The target is methylated-DNA--protein-cysteine methyltransferase from Actinomycetota.

Target sequence: MILDAATVIDSPIGDIFIGLKSWSLVTVEILTDAHKRSSFSSTSGDLEILDEAQKQIAEFFSGNRDSFELPISVAGTAFQMAVWKEIEKLKKGRVLSYGEIARAIGSPMAARAVGAAVGANPLPLIIGCHRVLGSNSKITGYSGGKGLETKRWLLWHENIEYKN

Starting binder, a 76-residue minibinder: MSREEIIRAIRRLAEEIAALRARFHEMRQEFFRRVRRGEYNAEKRALMQRAYQEYTEAIFRLRREIRRLVRRLRRQ

Structure prediction before any mutation:
Amino acid sequence: MILDAATVIDSPIGDIFIGLKSWSLVTVEILTDAHKRSSFSSTSGDLEILDEAQKQIAEFFSGNRDSFELPISVAGTAFQMAVWKEIEKLKKGRVLSYGEIARAIGSPMAARAVGAAVGANPLPLIIGCHRVLGSNSKITGYSGGKGLETKRWLLWHENIEYKN
Amino acid sequence: MSREEIIRAIRRLAEEIAALRARFHEMRQEFFRRVRRGEYNAEKRALMQRAYQEYTEAIFRLRREIRRLVRRLRRQ
């Protein structure tokens, strides 16, 4: 994918890469180590969107923001997009199970497939997939950053109790 | 302020930013170690949130001051 603009943000969970295309966020990557990437932008409008994303992420990690209000654009199968839409409804401190998502999207037997869609989330943090847990609040995998370590950090940050 | 004094001031601010970043990165590593060990509590969370907020605010102020001094250099 060719991005119109991108930046890397310092955060408590590692460096966060954010990519923009057509005035919307299309990718977020939580990096495992300190990583220096050049920021770039096609227009002043692109810079404004990335600056706003940086501000909101800083507010989130400072405990001063509960939800993101940023332009996003995600592409995937209809099933994936339905799953991500359910996750977007979650506010800070709230959780859903894979089974609850499966039921909400009209596919009650599809909890395993929901797990795959959750892991394919192109905008971790912004679409709060770390808030999806297994039965009885059991923590499961995480595809970003340092994996479960990063998920535990995010759950801890939001004061969400979970079982190992 | 002479041109040389402005340049030295910019250099000192850049060094201060680098020091703040180094301290923040150390704190980040220690915090992940605590989470890995299951050492979770509300007091530690609030301290990290405050530390991160103070870090980002300090970095912002220092970068603004550097931009102000750079503009002054360009006018000379």
């Amino acid at each position: 994918m060719i991005l119109d603009a991108a930046t890397v943000i310092d955060s408590p969970i590692g460096d966060i890469f954010i990519g923009l295309k057509s005035w919307s966020l299309v990718t977020v990557e939580i990096l495992t180590d300190a990583h220096k990437r050049s920021s770039f932008s096609s227009t002043s409008g692109d810079l404004e969107i990335l600056d706003e994303a940086q501000k909101q992420i800083a507010e989130f990690f400072s405990g001063n923001r509960d939800s993101f209000e940023l332009p996003i654009s995600v592409a995937g199968t209809a099933f994936q997009m339905a799953v991500w839409k359910e996750i977007e409804k979650l506010k800070k401190g709230r959780v859903l199970s894979y089974g609850e998502i499966a039921r909400a999207i009209g596919s009650p037997m599809a909890a395993r497939a929901v797990g795959a869609a959750v892991g394919a989330n192109p905008l971790p943090l912004i679409i709060g997939c770390h808030r999806v847990l297994g039965s009885n609040s059991k923590i499961t995998g995480y595809s970003g950053g340092k994996g479960l370590e990063t998920k535990r950090w995010l759950l801890w940050h939001e004061n969400i109790e979970y079982k190992n | 302020m002479s041109r040389e004094e402005i340049i030295r001031a910019i250099r000192r601010l850049a060094e201060e930013i680098a020091a703040l970043r180094a301290r923040f990165h150390e704190m980040r590593q220690e915090f992940f170690r605590r989470v890995r060990r299951g050492e979770y509590n509300a007091e530690k969370r609030a301290l990290m949130q405050r530390a991160y907020q103070e870090y980002t605010e300090a970095i912002f102020r220092l970068r603004r001051e550097i931009r102000r001094l750079v503009r002054r250099l360009r006018r000379q």

Nothing was measured experimentally: all structures and effects on binding are computational predictions.

## Candidate 1: V35F

Val35, in the binder's first helix, rested against target Arg152 and Trp153. Against the target, the V35F variant was predicted to perform far better than the starting design.

Phe35 kept those partners and also reached target Trp156, probably because a large ring covered this aromatic patch more fully than valine could. Elsewhere, binder Phe60 gained contact with target Gln54 and Ala58, while binder Phe31 left Trp153. This became the running best.

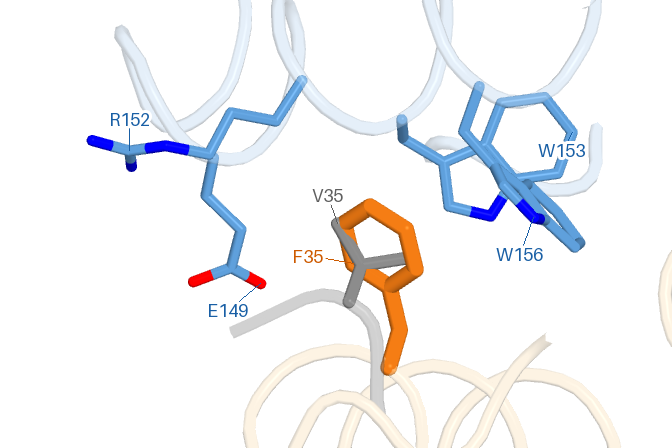
V35F beside Glu149, Arg152, Trp153 and Trp156, with the old side chain gray, the new one orange and target residues blue. These views use one predicted model apiece and draw its polar contacts as dashes; the text follows the consensus of the predictions, so the two can differ.

## Candidate 2: F32W

Binder Phe32, a turn earlier in the same helix, lay against target Ile13, Glu149 and Trp153. In terms of predicted binding, F32W was an improvement over the running best.

Trp32 preserved the packing and added a hydrogen bond to the backbone of target Pro12. Tryptophan has a ring NH that phenylalanine lacks, which likely explained the gain. The swap was carried forward.

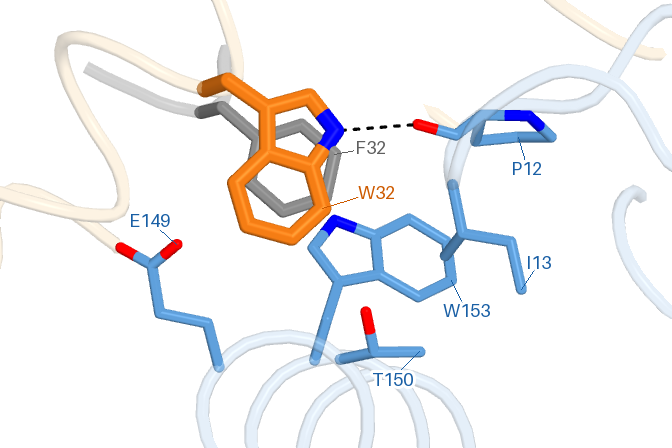
F32W with target Pro12, Ile13, Glu149, Thr150 and Trp153.

## Candidate 3: Y52L

Tyr52, in the binder's second helix, hydrogen-bonded to the backbone of target Asp10 and packed against Asp10, Ser11, Pro12, Ala58 and Phe61. The computed verdict on Y52L was a severely impaired binder.

Leu52 touched only Pro12 and Phe61, and nearby binder Gln49 and Gln53 also lost interactions. Leucine was apparently too short to span the site between the target's loop and helix. Tyr52 stayed.

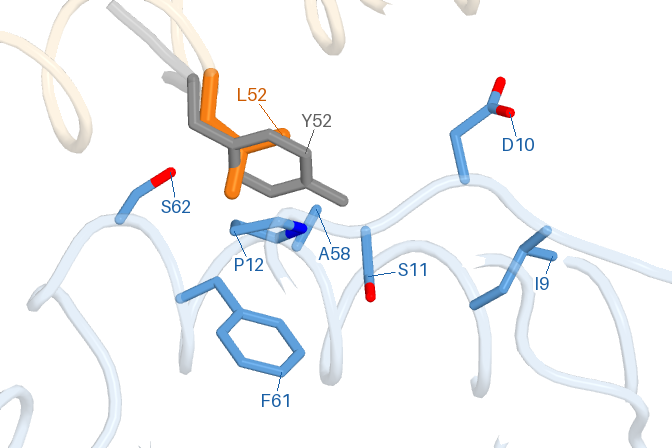
Y52L with target residues including Asp10, Pro12, Ala58 and Phe61.

## Candidate 4: Q49A/Y55F

In the second helix, binder Gln49 touched target Ser62 and hydrogen-bonded to His157, while binder Tyr55 hydrogen-bonded to target Asp10. The Q49A/Y55F variant was predicted to perform on par with the running best.

Ala49 retained only Ser62, and Phe55 leaned on Asp10 without the bond. The lost hydrogen bonds seemed dispensable, although new contacts elsewhere may have compensated. Neither swap was kept.

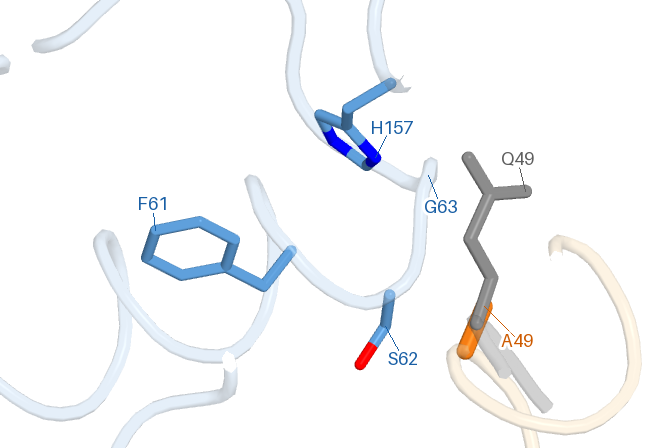
Q49A with target Phe61, Ser62, Gly63 and His157.

## Candidate 5: Q49S/Y52E

These swaps replaced binder Gln49, beside target Ser62 and His157, and binder Tyr52, which bridged Asp10 and Phe61. For modelled binding, Q49S/Y52E was a large step backward.

The binder could not be placed reliably on the target. A carboxylate near acidic Asp10, in a partly hydrophobic site, was a plausible cause, but the swaps were not tested separately. Both were discarded.

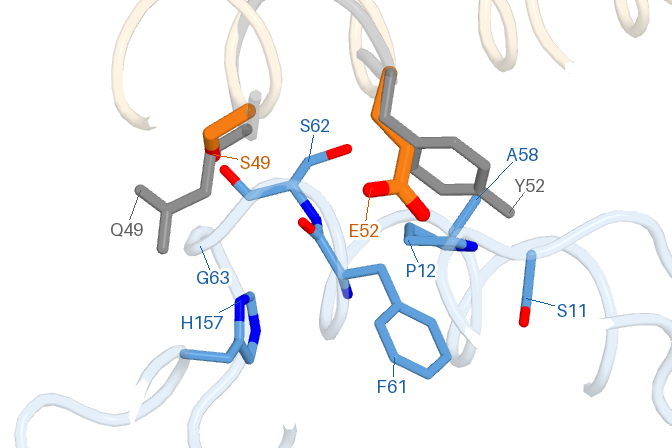
Q49S/Y52E laid onto the earlier design's pose, near target Pro12, Phe61, Ser62 and His157.

## Candidate 6: F35P

Binder Phe35 covered target Arg152, Trp153 and Trp156. Prediction marked the F35P variant as an impaired binder.

Pro35 made no lasting contact, and binder Arg45 lost its packing against target His157 and Asn159. Removing the ring probably cost binding, and proline, lacking a backbone NH, may also have disturbed the helix. Phe35 remained.

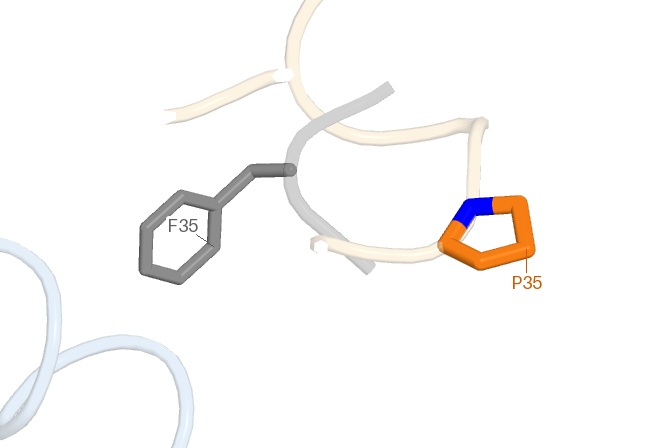
F35P, with the old binder laid onto the new pose and no target residue close enough to draw.

## Candidate 7: R28K

Arg28, in the binder's first helix, hydrogen-bonded to the backbone of target Ser11, touched Pro12 and Gly14, and formed a salt bridge with Asp15. R28K was expected to perform about as well as the running best.

Lys28 kept only the Pro12 contact. Arginine's polar interactions apparently added little, perhaps because water competes well for such groups. The swap was not adopted.

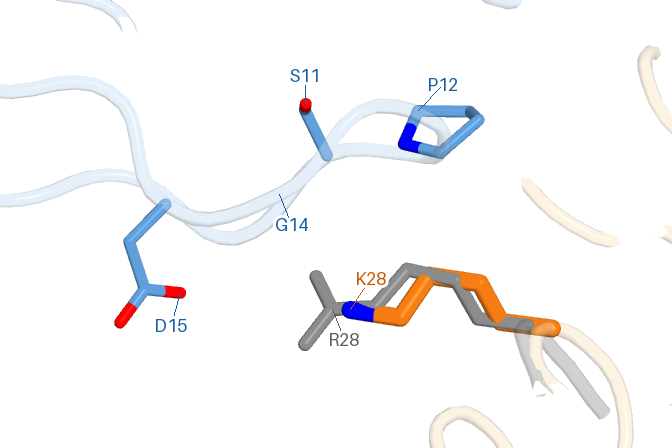
R28K with target Ser11, Pro12, Gly14 and Asp15.

## Candidate 8: R45P

Binder Arg45, early in the second helix, hydrogen-bonded to the backbone of target Trp156 and lay against Trp156, His157 and Asn159. In predicted binding, R45P was neither a gain nor a loss.

Pro45 touched Trp156 alone, suggesting that arginine's other contacts were not essential. Helices also accommodate proline most easily near their start. The running best was unchanged.

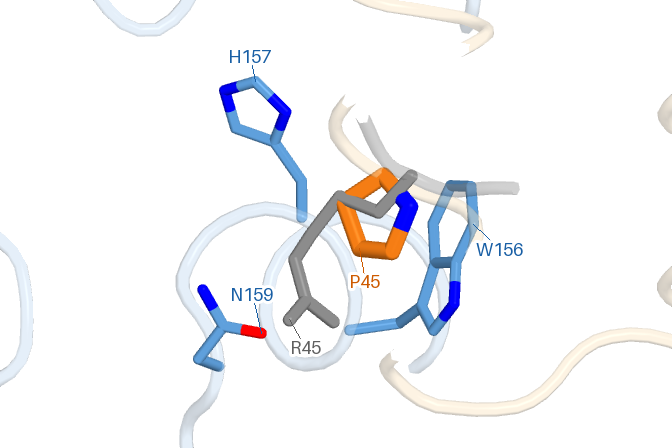
R45P with target Trp156, His157 and Asn159.

## Candidate 9: R36Y/Y40L

Binder Arg36, in the first helix, formed a salt bridge with target Glu149 but sat near the like charge of Lys146. Tyr40, in the binder's loop, touched target Trp156. The computed verdict on R36Y/Y40L was an equivalent binder.

Tyr36 packed against Glu149, and Leu40 still met Trp156. Losing an attraction and a repulsion together may have evened out, with leucine supplying enough nonpolar surface. Neither swap was retained.

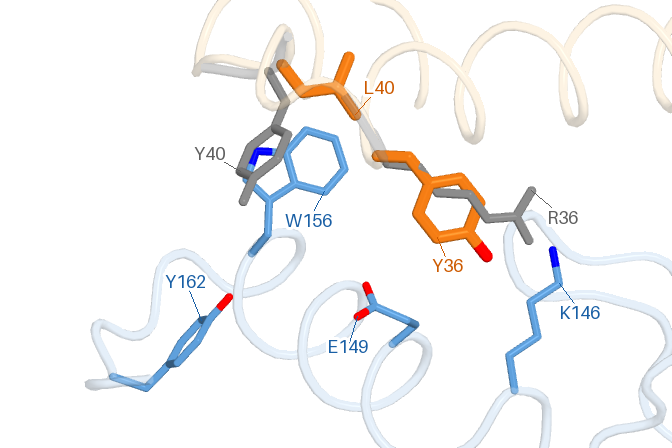
R36Y/Y40L with target Lys146, Glu149, Trp156 and Tyr162.

## Candidate 10: Y52F

Binder Tyr52 combined broad ring packing with a hydrogen bond to the backbone of target Asp10. Against the target, Y52F was predicted to match the running best.

Phe52 lost the bond but still packed against Asp10, Ser11, Pro12, Ala58 and Phe61. Set beside Y52L, this implied that the ring mattered more than the hydroxyl. Tyr52 was left in place.

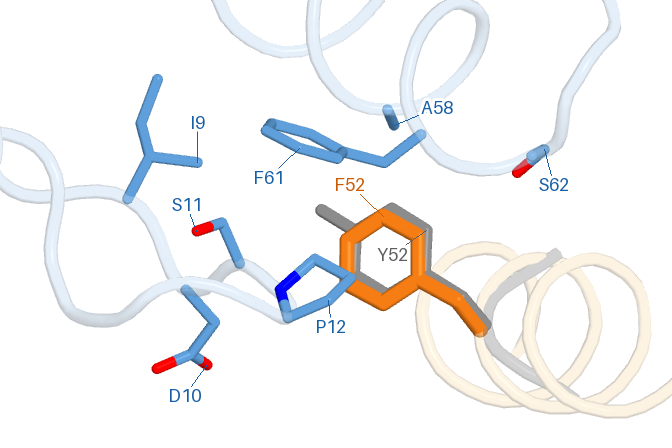
Y52F with target residues including Asp10, Ser11, Pro12 and Phe61.

## Candidate 11: F24V

Phe24, in the binder's first helix, lay over target Asp10 and Ser11. In terms of computed binding, F24V fell far behind the running best.

The model found no dependable binding arrangement. Valine is smaller and less suited to helices, so it may have left a gap at the interface or unsettled the binder itself. The swap was dropped.

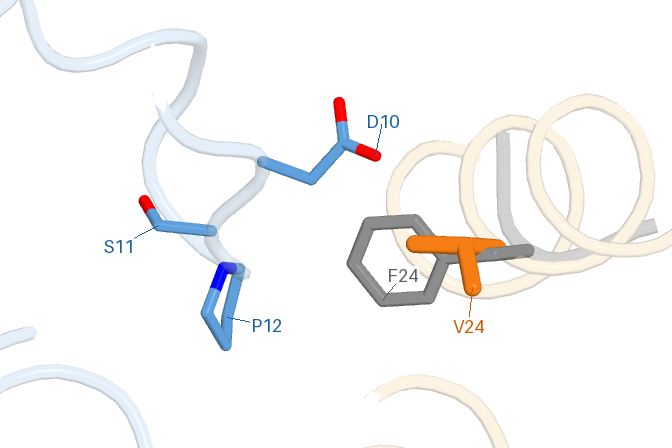
F24V laid onto the earlier design's pose, beside target Asp10, Ser11 and Pro12.

## Candidate 12: F60W/R67I

In the second helix, binder Phe60 touched target Gln54, Lys55 and Ala58, whereas binder Arg67 had no persistent partner. The prediction for F60W/R67I was an equivalent binder.

Trp60 lay against target Asp51 and Gln54, and Ile67 made no stable contact. The larger ring seemed merely to exchange partners along a mostly polar surface. Neither swap went forward.

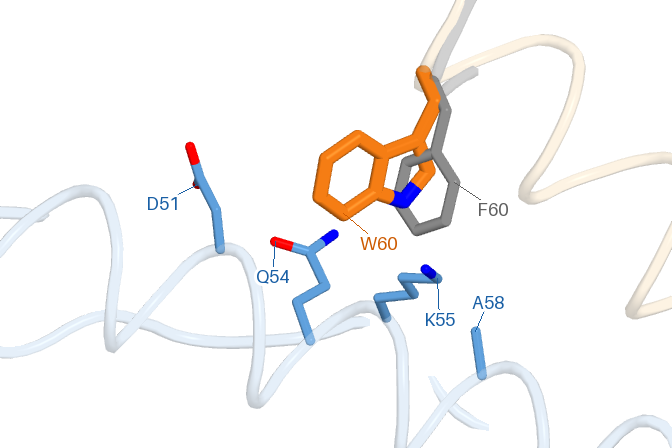
F60W with target Asp51, Gln54, Lys55 and Ala58.

## Candidate 13: R45K/T56A

Binder Arg45 bonded to the backbone of target Trp156 and touched His157 and Asn159. Further along the second helix, binder Thr56 met target Ala58. R45K/T56A was predicted to perform better than the running best.

Lys45 hydrogen-bonded to the backbones of Trp156 and His157, and to Asn159, while Ala56 only grazed Ala58. Binder Arg64 gained a salt bridge with target Asp51, and binder Phe60 and Arg67 reached Asp51 and Leu47, respectively, although Gln49 lost its hydrogen bond to His157.

Lysine may have suited the carbonyls at the end of the target helix, or alanine may have let the binder settle closer. Neither could be credited alone, and both were carried forward.

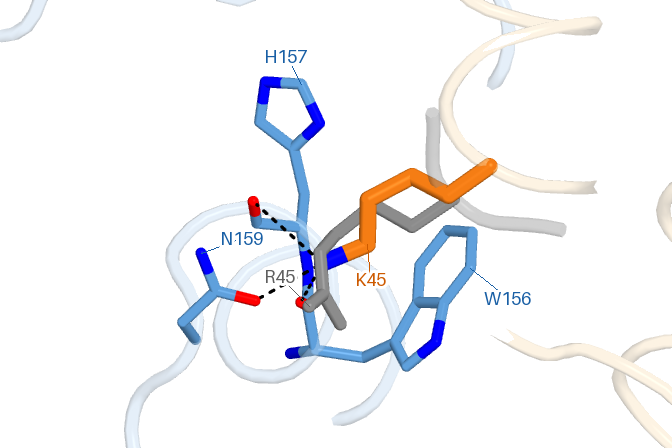
R45K with target Trp156, His157 and Asn159.

## Candidate 14: R21Q/Q49I

Arg21, in the binder's first helix, formed a salt bridge with target Asp10, and binder Gln49 touched target Ser62 and His157. For predicted binding, R21Q/Q49I was a major step backward.

Gln21 scarcely reached Asp10, and Ile49 kept only Ser62. Binder Lys45 lost its bond to target Asn159, and binder Met48 left Trp153 and Trp156. The second helix may have been displaced, but this candidate could not show which swap was responsible. Both were rejected.

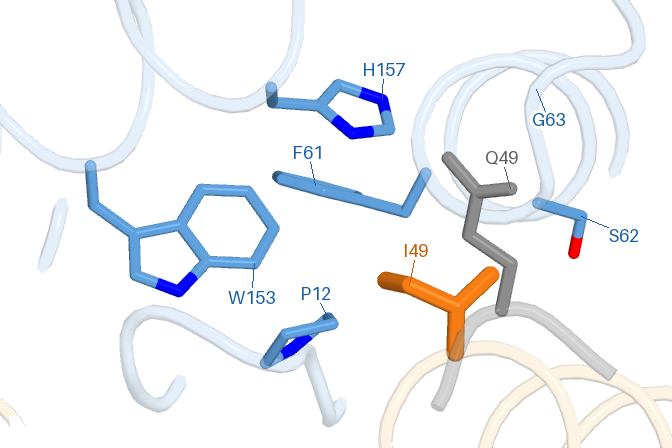
Q49I with target residues including Phe61, Ser62, Trp153 and His157.

## Candidate 15: R28P

Binder Arg28 engaged target Ser11, Pro12, Gly14 and Asp15. The modelled verdict on R28P was an impaired binder.

Pro28 merely brushed Ser11 and Pro12. Since lysine had been tolerated without the salt bridge, the likelier causes were lost packing against Pro12 and strain in the middle of the helix. Arg28 stayed.

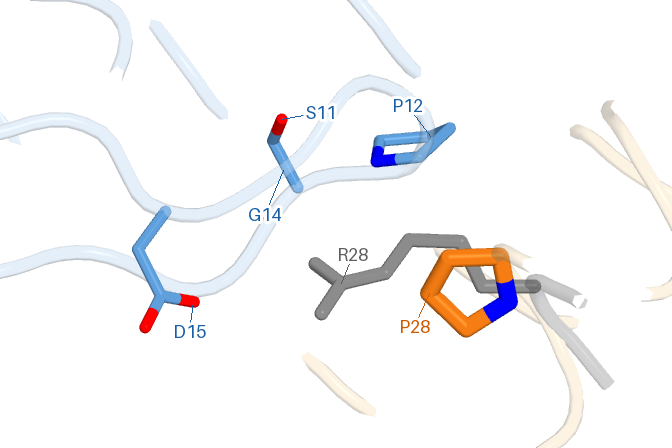
R28P with target Ser11, Pro12, Gly14 and Asp15.

## Candidate 16: Q49Y

Binder Gln49 rested against target Ser62 and His157. The Q49Y variant was predicted to perform on par with the running best.

Tyr49 added packing against target Phe61 and Gly63 and hydrogen-bonded to His157, while binder Gln53 left Ser62. The contacts did not explain why the richer interface brought no gain. The swap was not kept.

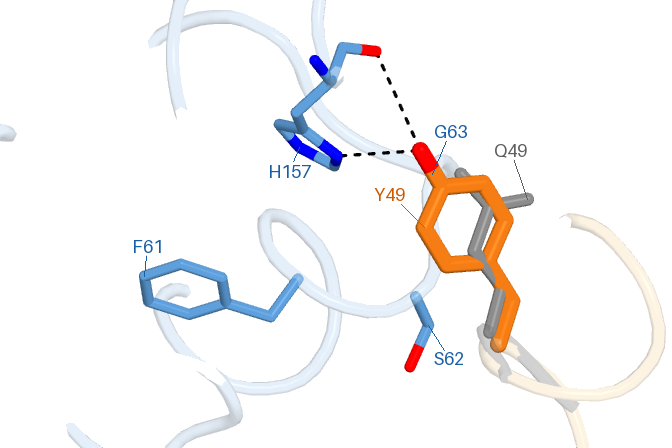
Q49Y with target Phe61, Ser62, Gly63 and His157.

## Candidate 17: R21Q

Here binder Arg21, the salt-bridge partner of target Asp10, was replaced alone. In computed binding, R21Q was neither a gain nor a loss.

Gln21 again hardly touched Asp10, so the bridge seemed expendable. The setback in candidate 14 therefore probably came from Q49I or from the combination, perhaps because branched isoleucine fitted poorly. The running best kept Arg21.

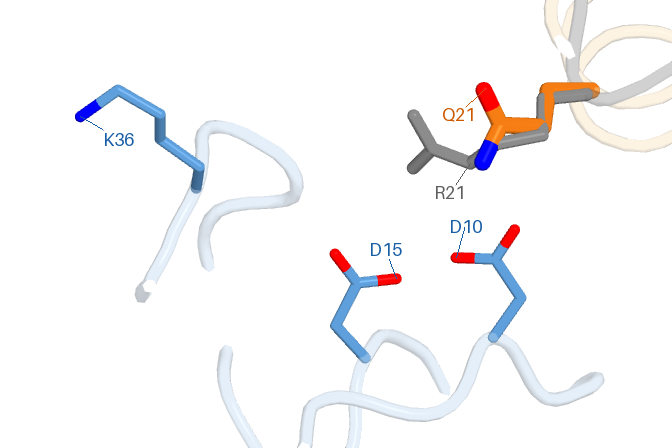
R21Q with target Asp10, Asp15 and Lys36.

## Candidate 18: H25K

His25, in the binder's first helix, only skimmed target Asp10 and Asp15. Prediction rated H25K an equivalent binder.

Lys25 found no consistent partner despite the nearby acids, presumably remaining mobile in solvent. It was not adopted.

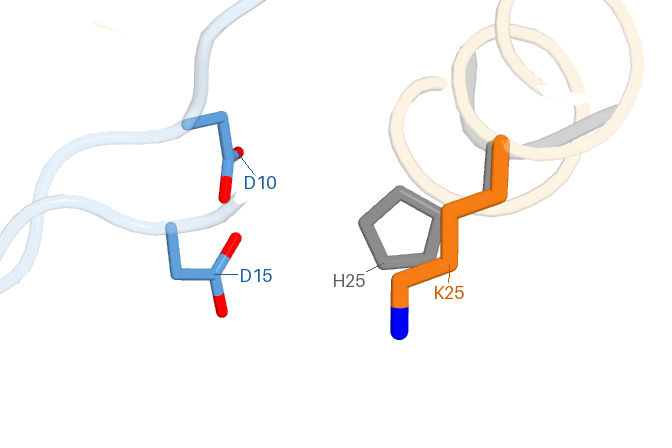
H25K with target Asp10 and Asp15.

## Candidate 19: F35A/I59M

Binder Phe35 packed against target Arg152, Trp153 and Trp156, while Ile59, in the binder's second helix, just grazed target Gln54. F35A/I59M was predicted to perform far worse than the running best.

Neither Ala35 nor Met59 held a target contact. Loss of the ring was the likeliest cause, consistent with the other variants at position 35, although I59M was never tested alone. Both swaps were discarded.

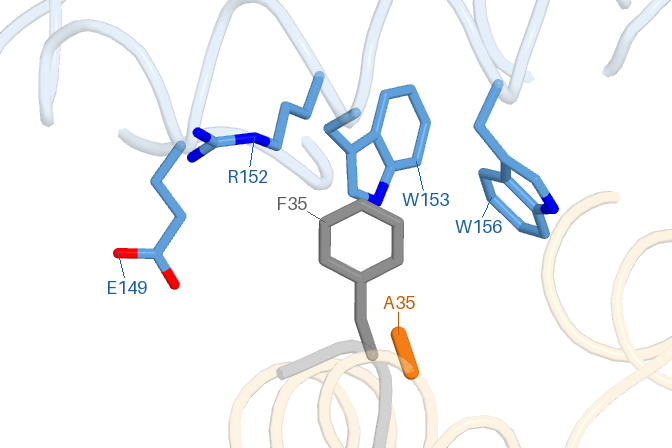
F35A with target Glu149, Arg152, Trp153 and Trp156.

## The final design

Candidate 13 was the best overall, carrying F32W/V35F/R45K/T56A. It had a confidently modelled interface and was predicted to bind far better than the starting design.

Final sequence: MSREEIIRAIRRLAEEIAALRARFHEMRQEFWRRFRRGEYNAEKKALMQRAYQEYAEAIFRLRREIRRLVRRLRRQ

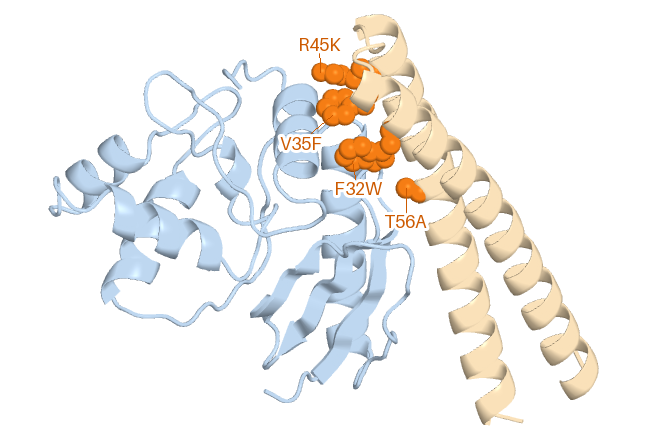
The final complex, with the target pale blue, the binder pale orange and side chains that differ from the start as orange spheres.

The predictions favored aromatic rings at the heart of the interface. Binder position 35 wanted phenylalanine over target Trp153 and Trp156, and position 32 preferred tryptophan, which could bond to the Pro12 backbone. Position 52 needed tyrosine or phenylalanine between target Pro12 and Phe61, and position 24 favored phenylalanine over Asp10 and Ser11. Lys45 and Ala56 were favored as a pair.

The binder's salt bridges mattered less: position 21 accepted glutamine, and position 28 accepted lysine without its bridge. The predictions argued against shrinking the rings at 24, 35 or 52, against proline at 28 or 35 and, less certainly, against glutamate at 52 or isoleucine at 49.